# Fitting a nanobody to Baculoviral IAP repeat-containing protein 3

One arginine on human Baculoviral IAP repeat-containing protein 3 offers a binder both a long, charged side chain to lean against and a backbone to hydrogen-bond with. What should a nanobody bring to this residue and the helices and loops around it? All the structures and outcomes that follow are computed, and none has been measured.

The target: MGSSHHHHHHSSGLVPRGSHMLSCELYRMSTYSTFPAGVPVSERSLARAGFYYTGVNDKVKCFCCGLMLDNWKRGDSPTEKHKKLYPSCRFVQSLNSV

The starting nanobody: QVQLVETGGGLVQAGGSLRLSCAASGNSVRFLLMGWYRQAPGKQRELVAAIISGGIPFYADSVQGRFTISRDNAKNAVYLQMNSLTPEDTAVYFCNAFTLNPRDPDRVIFYWGQGTQVTVSS

Predicted structure:
């Protein structure tokens, strides 16, 4: 939870209230433009699992819980690894409810 | 092959406005997201604004309320209206888009324009 509760929503209402850019899968995908070639997990699978690219090596970070992962190997499932390592993440829990 | 071409850059005094346009050639490509990045000298390229195919826009905090992004899906084009410009907005602005790789739809193909210079003088 952030340290500040600023309720100044005067930006014309063109952006949905309470939206966070990184909560959108397409925006998480957009962060991968410099993702290294040859990493054996796909940008789409990483984004689907809640991760955006940090810009450093193959390190990614969950938009919701802040879990950072790197050193991806062939056969890794980003979603399953996320669930295993931080099952209390609210995003991970939302994946289970469907 | 798909090319993104930016227009609309230039020199403007602080407080002024510019409108950037970017259009894609090869009209058969459907982009999932189009957007604008900028890069000032000696700095890393940063996101300015983006818009998904459903029309929902997103903005960097530094431009929220001053810049407006829109897209025209029929023309395969994206626009950035920049108001209340300050010298801190001086940068090369790049159009960006992505689609899924048709041969491996878990992979992403990114497209970049060549950039257009925006210079805001005090």
């Amino acid at each position: 939870m952030g340290s500040s509760h600023h309720h100044h929503h005067h930006s014309s209402g063109l952006v949905p209230r309470g939206s966070h850019m990184l909560s959108c899968e397409l925006y998480r995908m957009s962060t991968y433009s410099t993702f290294p070639a040859g990493v054996p997990v796909s940008e789409r699978s990483l984004a689907r699992a809640g991760f955006y690219y940090t810009g450093v090596n193959d390190k990614v970070k969950c938009f919701c819980c802040g879990l950072m992962l790197d050193n991806w190997k062939r056969g890794d499932s980003p979603t399953e690894k996320h669930k295993k390592l931080y099952p209390s993440c609210r995003f991970v829990q939302s994946l289970n409810s469907v | 092959q798909v090319q993104l071409v930016e227009t609309g850059g230039g020199l403007v005094q602080a407080g002024g406005s510019l409108r950037l346009s970017c259009a894609a050639s090869g009209n058969s490509v459907r982009f999932l997201l189009m957007g604008w990045y900028r890069q000032a000298p000696g700095k890393q390229r940063e996101l300015v604004a983006a818009i998904i195919s459903g029309g929902i826009p997103f903005y960097a905090d530094s431009v929220q309320g001053r810049f407006t992004i829109s897209r025209d899906n029929a023309k395969n084009a994206v626009y950035l209206q920049m108001n209340s410009l300050t010298p801190e907005d001086t940068a090369v602005y790049f159009c960006n888009a992505f689609t899924l790789n048709p041969r491996d739809p878990d992979r992403v193909i990114f497209y970049w324009g060549q950039g257009t210079q925006v210079t805001v003088s005090s």

Numbering runs sequentially along each chain, without an antibody scheme.

At the start, binder Leu32, Leu33, Ile52, Phe58 and Phe98 cover a helical patch of target Met21, Leu26, Tyr27, Met29 and Ser30. In the binder's third binding loop, CDR3, Leu100 and Pro105 through Arg107 engage the target between Val39 and Arg44. Binder Phe110 lies against target Ser30, Tyr32 and Ser33, and framework Trp112 also touches that last serine.

Each mutant is made from, and compared with, the best nanobody so far, called the working design.

## 1. Positions 58 and 110

What happens if we change Phe58 to Tyr and Phe110 to Gln?

Result: The mutant comes out far behind in the prediction. Phe58, in CDR2, rests on target Met21 and Tyr27, while Phe110 covers target Ser30, Tyr32 and Ser33. Both replacements add polarity, but no reliable pose emerges, and we cannot apportion the blame.

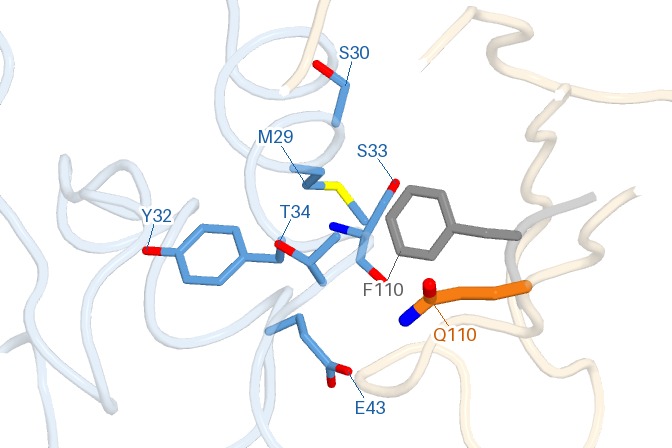
Phe110 to Gln, with the old side chain gray, the new one orange, and target residues including Ser30, Tyr32 and Ser33 blue. These views use one predicted model apiece and draw its polar contacts as dashes; the discussion ignores those that don't recur across predictions.

## 2. Positions 58 and 110

How about Phe58 to Lys with Phe110 to His?

Result: The prediction puts this pair behind. Both new side chains reach the same target residues as the phenylalanines, although the nanobody shifts. Keeping the same neighbours may not be enough when the side chains become more polar.

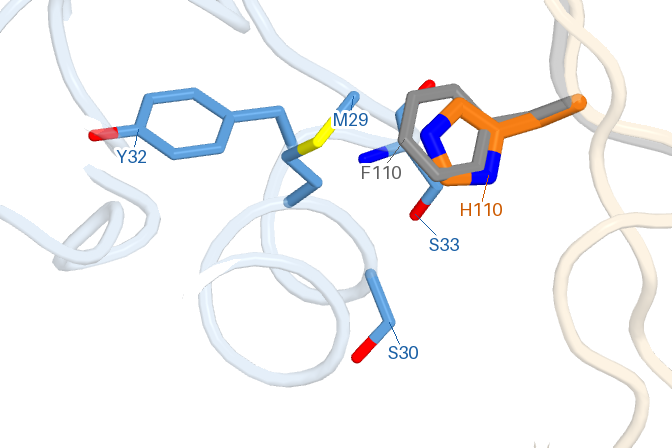
Phe110 to His near target Ser30, Tyr32 and Ser33, with the old binder laid onto the new pose.

## 3. Positions 52 and 110

Suppose we shrink two side chains, Ile52 to Val and Phe110 to Val?

Result: This one falls far behind in the prediction. The nanobody can no longer be placed with confidence. Ile52 normally touches target Leu26, and two smaller side chains may leave gaps despite being hydrophobic.

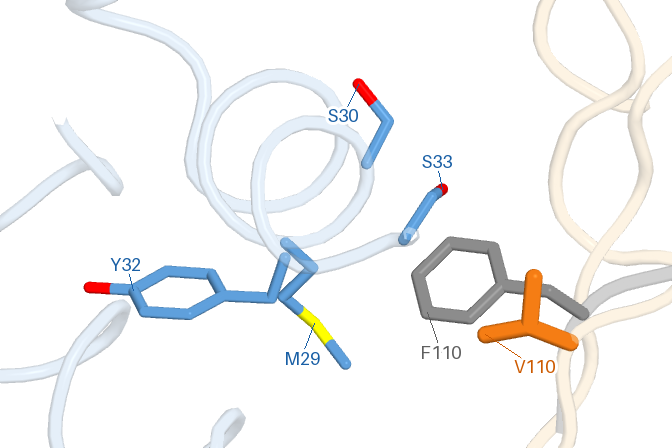
Phe110 to Val beside target Met29, Ser30, Tyr32 and Ser33.

## 4. Position 107

What does Arg107 to Tyr do alone?

Result: It comes out far behind in the prediction. Arg107 hydrogen-bonds to the backbone of target Val39 and Val41, leans on Ser42 and forms a salt bridge with Glu43. Tyrosine has neither the charge nor the several hydrogen-bond donors, which probably explains why no dependable pose remains.

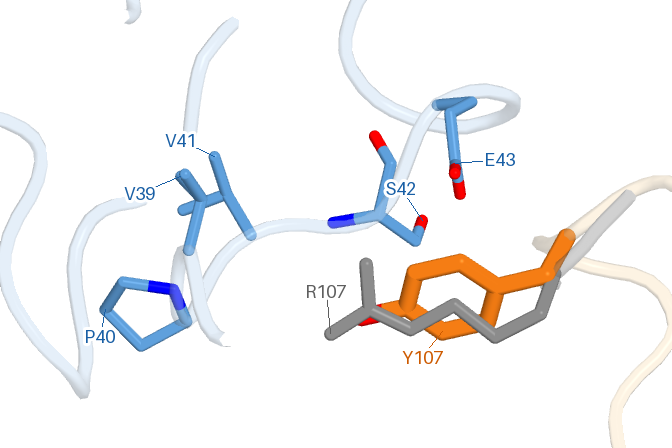
Arg107 to Tyr beside target Val39 through Glu43, with the mutant laid onto the earlier pose.

## 5. Position 33

Does Leu33 to Met, in CDR1, make a difference?

Result: The mutant comes out ahead in the prediction and becomes the working design. Leucine touches target Ser30, whereas methionine lies against target Leu26 and Tyr27. Its flexible, unbranched chain plausibly reaches more hydrophobic company. Binder Phe58 also picks up target Cys24.

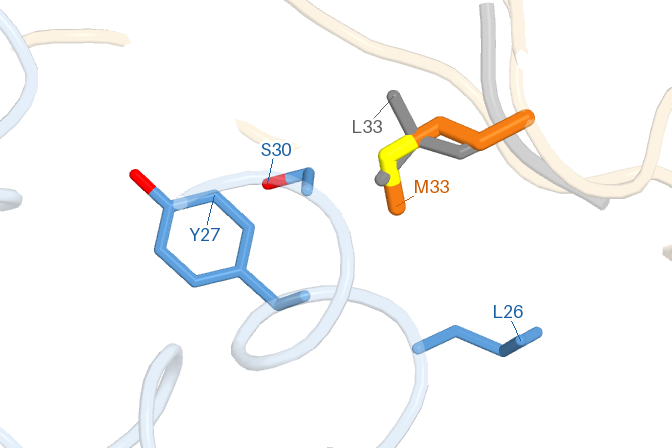
Leu33 to Met among target Leu26, Tyr27 and Ser30.

## 6. Positions 32, 106 and 110

What follows from Leu32 to Val, Asp106 to Gln and Phe110 to Leu?

Result: Together they land far behind in the prediction. In the working design, Leu32 touches target Leu26, and Asp106 makes backbone hydrogen bonds with target Ser42 and Arg44. The mutant, which also loses the ring at 110, gives no trustworthy pose for comparison.

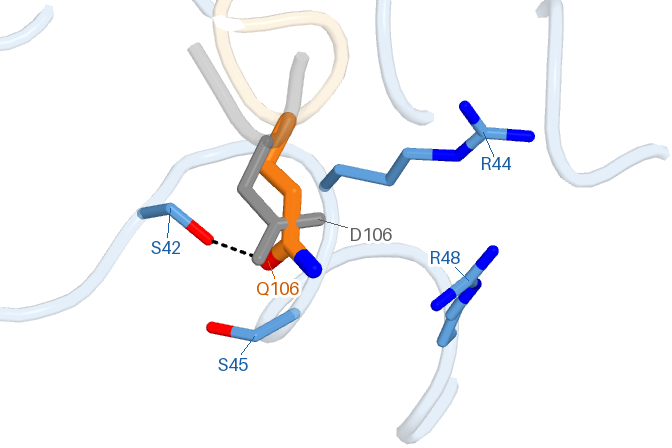
Asp106 to Gln near target Ser42, Arg44, Ser45 and Arg48.

## 7. Positions 58 and 100

Where would you place Phe58 to Tyr with Leu100 to Asp?

Result: It comes out behind in the prediction. Asp100 trades leucine's packing against target Arg44 for a salt bridge, and Tyr58 loses target Cys24. The nanobody shifts, gaining contacts through its Tyr37 but losing hydrogen bonds from CDR3 to the backbone of target Val39 and Arg44. A new salt bridge need not mean a net gain.

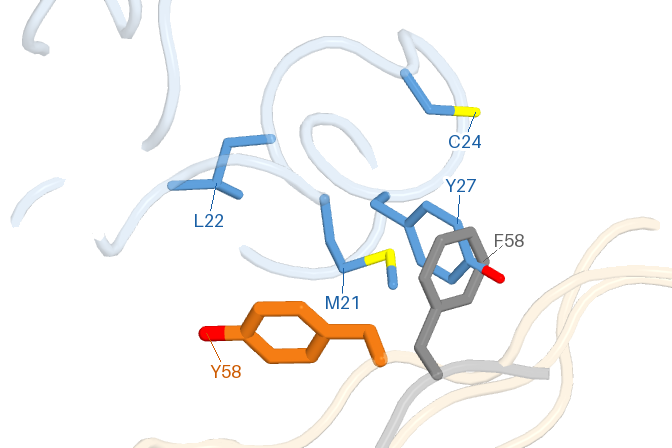
Phe58 to Tyr beside target Met21, Cys24 and Tyr27.

## 8. Positions 32, 59 and 108

What do you expect from Leu32 to Val, Tyr59 to Trp and Val108 to Leu?

Result: The prediction places this mutant ahead, and all three mutations carry forward. Val108 only grazes target Met29 and Glu43, while the longer leucine settles against both. Val32 keeps target Leu26, though binder Phe98 loses it, and position 59 still only brushes target Met21. Leu108 is the likeliest contributor, but it is not tested alone.

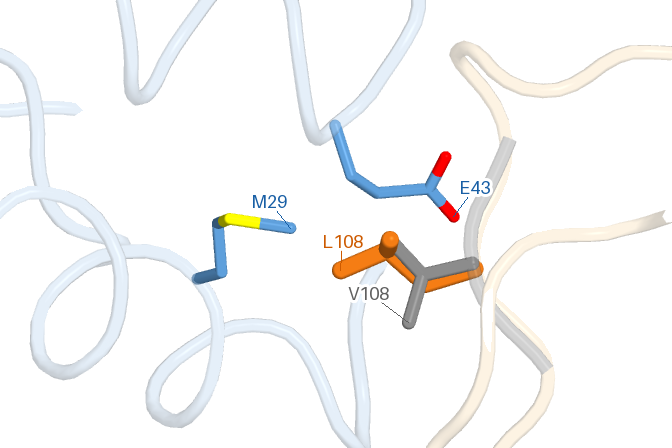
Val108 to Leu beside target Met29 and Glu43.

## 9. Position 110

What does one added hydroxyl do in Phe110 to Tyr?

Result: The mutant drops far behind in the prediction. The ring keeps target Tyr32 and Ser33 but leaves Ser30, and the pose moves. Binder Tyr37 and Asn96 gain hydrogen bonds, while Asp106 and Arg107 lose theirs to the backbone of target Val39, Val41 and Arg44. Accommodating the hydroxyl seems to disturb the neighbouring stretch of CDR3.

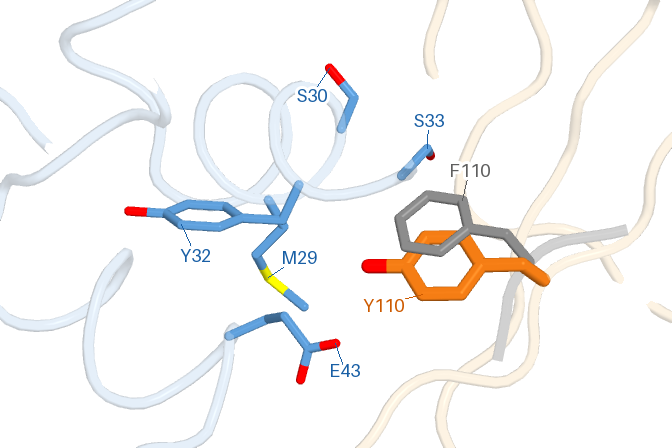
Phe110 to Tyr near target Ser30, Tyr32, Ser33 and Glu43.

## 10. Positions 33, 98 and 110

How do Met33 to Asn, Phe98 to Val and Phe110 to Met fare?

Result: They come out far behind in the prediction. The original side chains cover target Leu26, Met29, Ser30, Tyr32 and Ser33. Removing two rings and adding an amide probably weakens that packing, though the new pose is too uncertain to read.

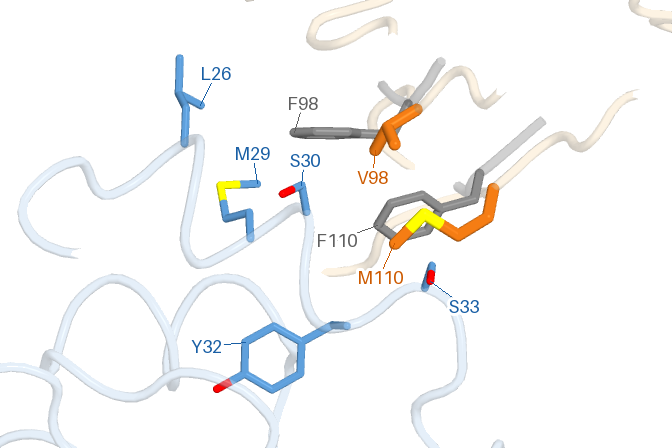
Phe110 to Met and Phe98 to Val near target Leu26, Met29, Ser30 and Tyr32.

## 11. Positions 100, 106 and 110

And Leu100 to Ile, Asp106 to Tyr and Phe110 to Val?

Result: In the prediction, this trio ends up far behind. Asp106 by now forms a salt bridge with target Arg48, which tyrosine exchanges for a hydrogen bond and packing along that helix. But the pose shifts, Ile100 hardly reaches target Arg44, and Val110 retains only target Ser33. The losses apparently outweigh the gains.

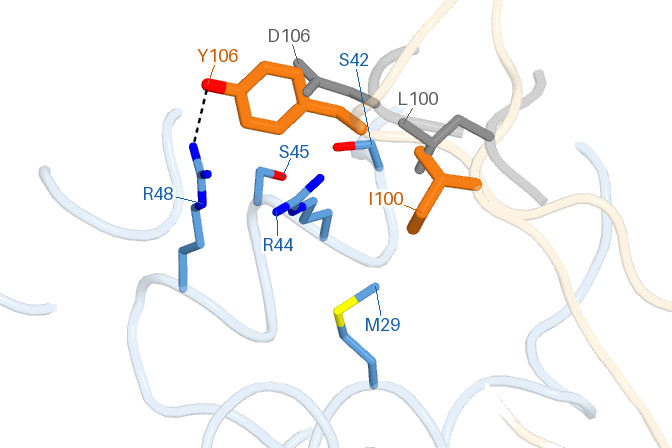
Asp106 to Tyr and Leu100 to Ile near target Met29, Arg44, Ser45 and Arg48.

## 12. Position 110

What if Phe110 to Gln comes by itself?

Result: The prediction leaves it far behind. With an amide replacing the ring that covers target Ser30, Tyr32 and Ser33, no convincing pose forms. This mutation could therefore account for mutant 1, although the working design has since changed.

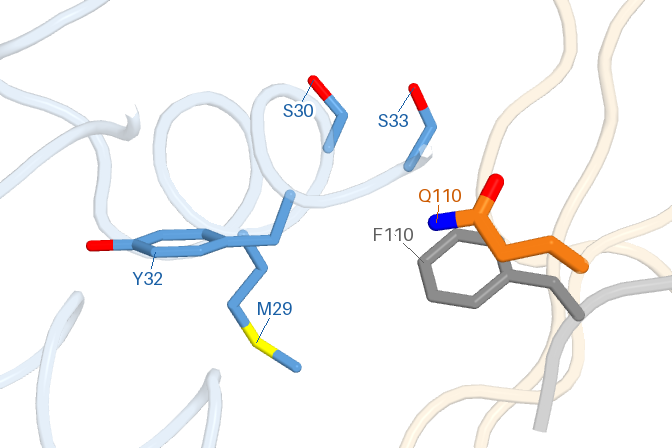
Phe110 to Gln beside target Met29, Ser30, Tyr32 and Ser33.

## 13. Positions 98, 106 and 110

Where do Phe98 to Asp, Asp106 to Val and Phe110 to Val take us?

Result: They take us far behind in the prediction. A charge replaces the ring against target Met29 and Ser30, the acid facing target Arg48 disappears, and position 110 shrinks. Any of these could hurt, and there is no reliable pose to consult.

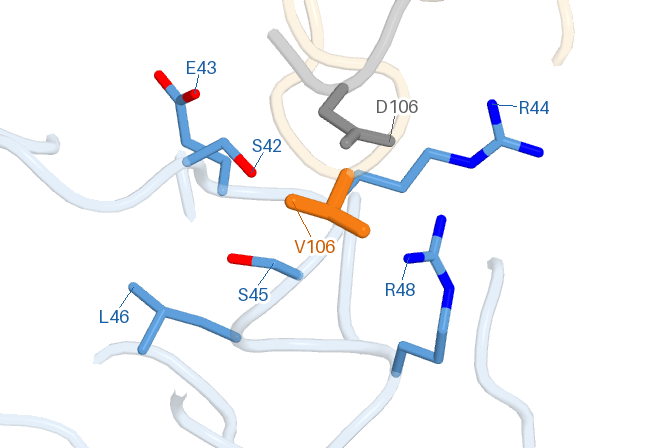
Asp106 to Val near target Ser42, Arg44 and Arg48, with the mutant laid onto the earlier pose.

## 14. Position 108

How does Leu108 to His compare?

Result: Histidine comes out far behind in the prediction. Leucine nestles against target Met29 and Glu43, whereas the mutant cannot be confidently positioned. A rigid, polar ring probably fits this spot less well than an aliphatic side chain.

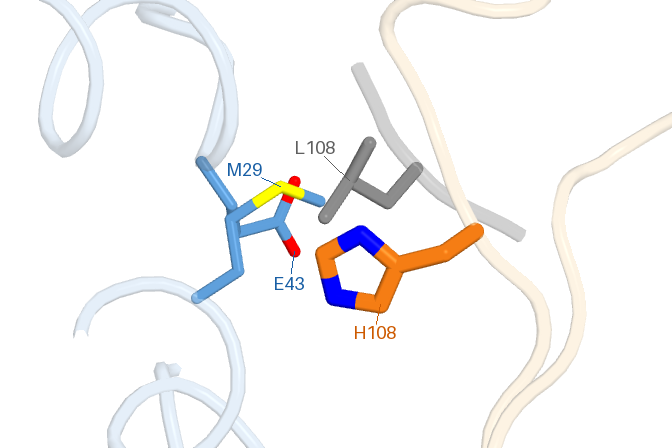
Leu108 to His beside target Met29 and Glu43.

## 15. Positions 52, 58 and 98

What about Ile52 to Leu, Phe58 to Arg and Phe98 to His?

Result: The combination trails far behind in the prediction. These positions face the largely hydrophobic patch around target Met21, Leu26, Tyr27 and Met29. Arginine and histidine may be too polar for it, but without a credible pose this remains an inference.

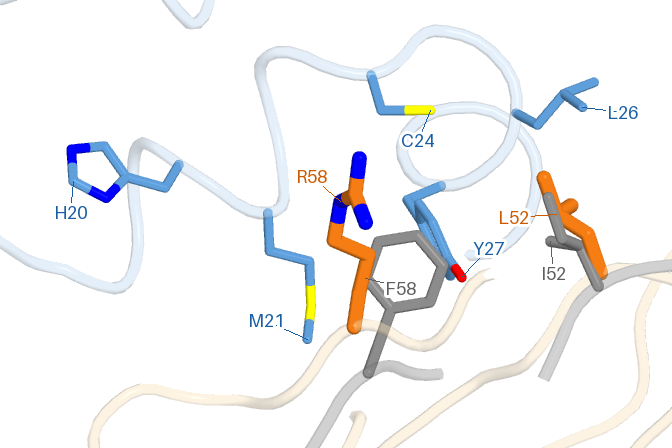
Phe58 to Arg and Ile52 to Leu near target Met21, Cys24, Leu26 and Tyr27.

## 16. Positions 100 and 106

Suppose we enlarge two side chains, Leu100 to Phe and Asp106 to Glu?

Result: This pair comes out ahead in the prediction and enters the working design. Phe100 keeps target Arg44 and adds Met29. Glu106 preserves the backbone hydrogen bonds and the salt bridge to target Arg48, while adding a hydrogen bond to target Ser42. Extra reach may help at either position or both.

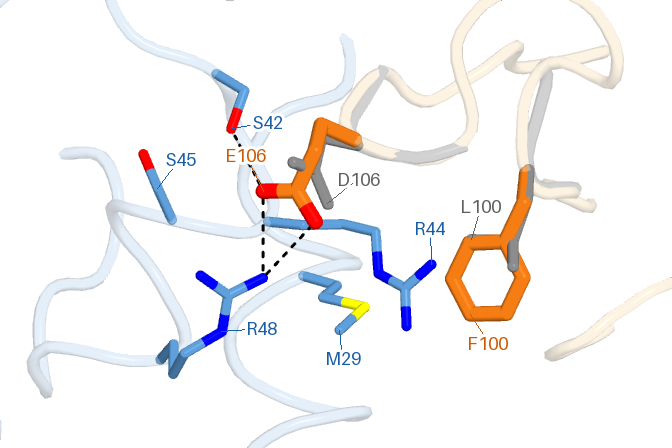
Asp106 to Glu and Leu100 to Phe near target Met29, Ser42, Arg44 and Arg48, with the old binder laid onto the new pose.

## 17. Positions 105 and 106

What happens with Pro105 to Leu and Glu106 to Asp?

Result: The mutant comes out behind in the prediction. Leu105 keeps the backbone hydrogen bond to target Arg44, but Asp106 gives up the extra bond to target Ser42, and binder Leu108 loses a contact with target Arg44. The shorter acid or the loss of proline's rigidity could be responsible.

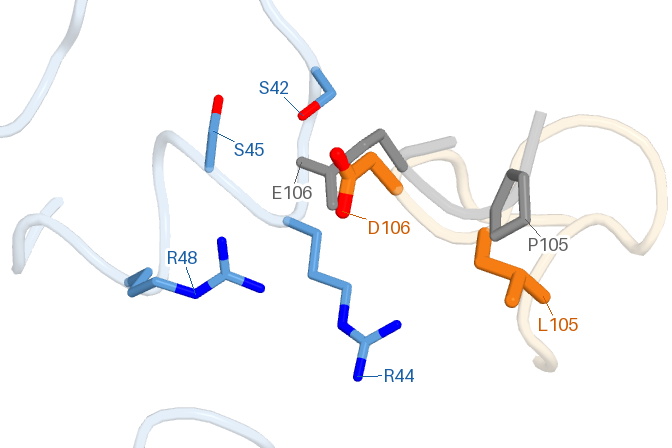
Glu106 to Asp and Pro105 to Leu near target Ser42, Arg44 and Arg48.

## What does this target want?

The best design overall is mutant 16, far ahead of the start in the prediction. It carries Leu32 to Val, Leu33 to Met, Tyr59 to Trp, Leu100 to Phe, Asp106 to Glu and Val108 to Leu, and its interface is modelled with confidence.

Its sequence: QVQLVETGGGLVQAGGSLRLSCAASGNSVRFVMMGWYRQAPGKQRELVAAIISGGIPFWADSVQGRFTISRDNAKNAVYLQMNSLTPEDTAVYFCNAFTFNPRDPERLIFYWGQGTQVTVSS

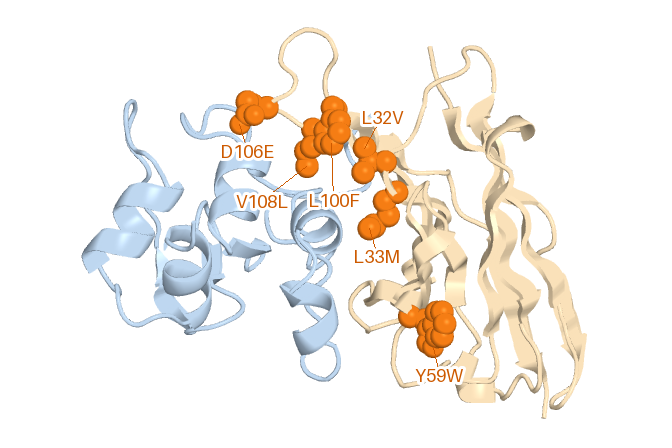
The whole final complex, with the target pale blue, the binder pale orange and side chains that differ from the start as orange spheres.

Over the target's patch from Met21 to Ser30, the predictions favor hydrophobic cover from binder Val32, Met33, Ile52, Phe58 and Phe98, joined by framework Leu47. Only Met33 shows its advantage in isolation.

Around target Met29, Glu43 and Arg44, they favor nonpolar side chains with enough reach, the binder's Phe100 and Leu108. Beside these they favor a polar network, with binder Arg107 holding target Glu43 and the nearby backbone, binder Pro105 bonding to target Arg44, and binder Glu106 meeting target Ser42 and Arg48.

They also favor keeping binder Phe110 against target Ser30, Tyr32 and Ser33. Every mutant that replaces it falls behind, although only tyrosine and glutamine are tested alone. The predictions likewise argue against tyrosine at binder position 107, histidine at 108, and combinations that put charge on the hydrophobic patch or gain new contacts at the expense of CDR3's hydrogen bonds to the target backbone.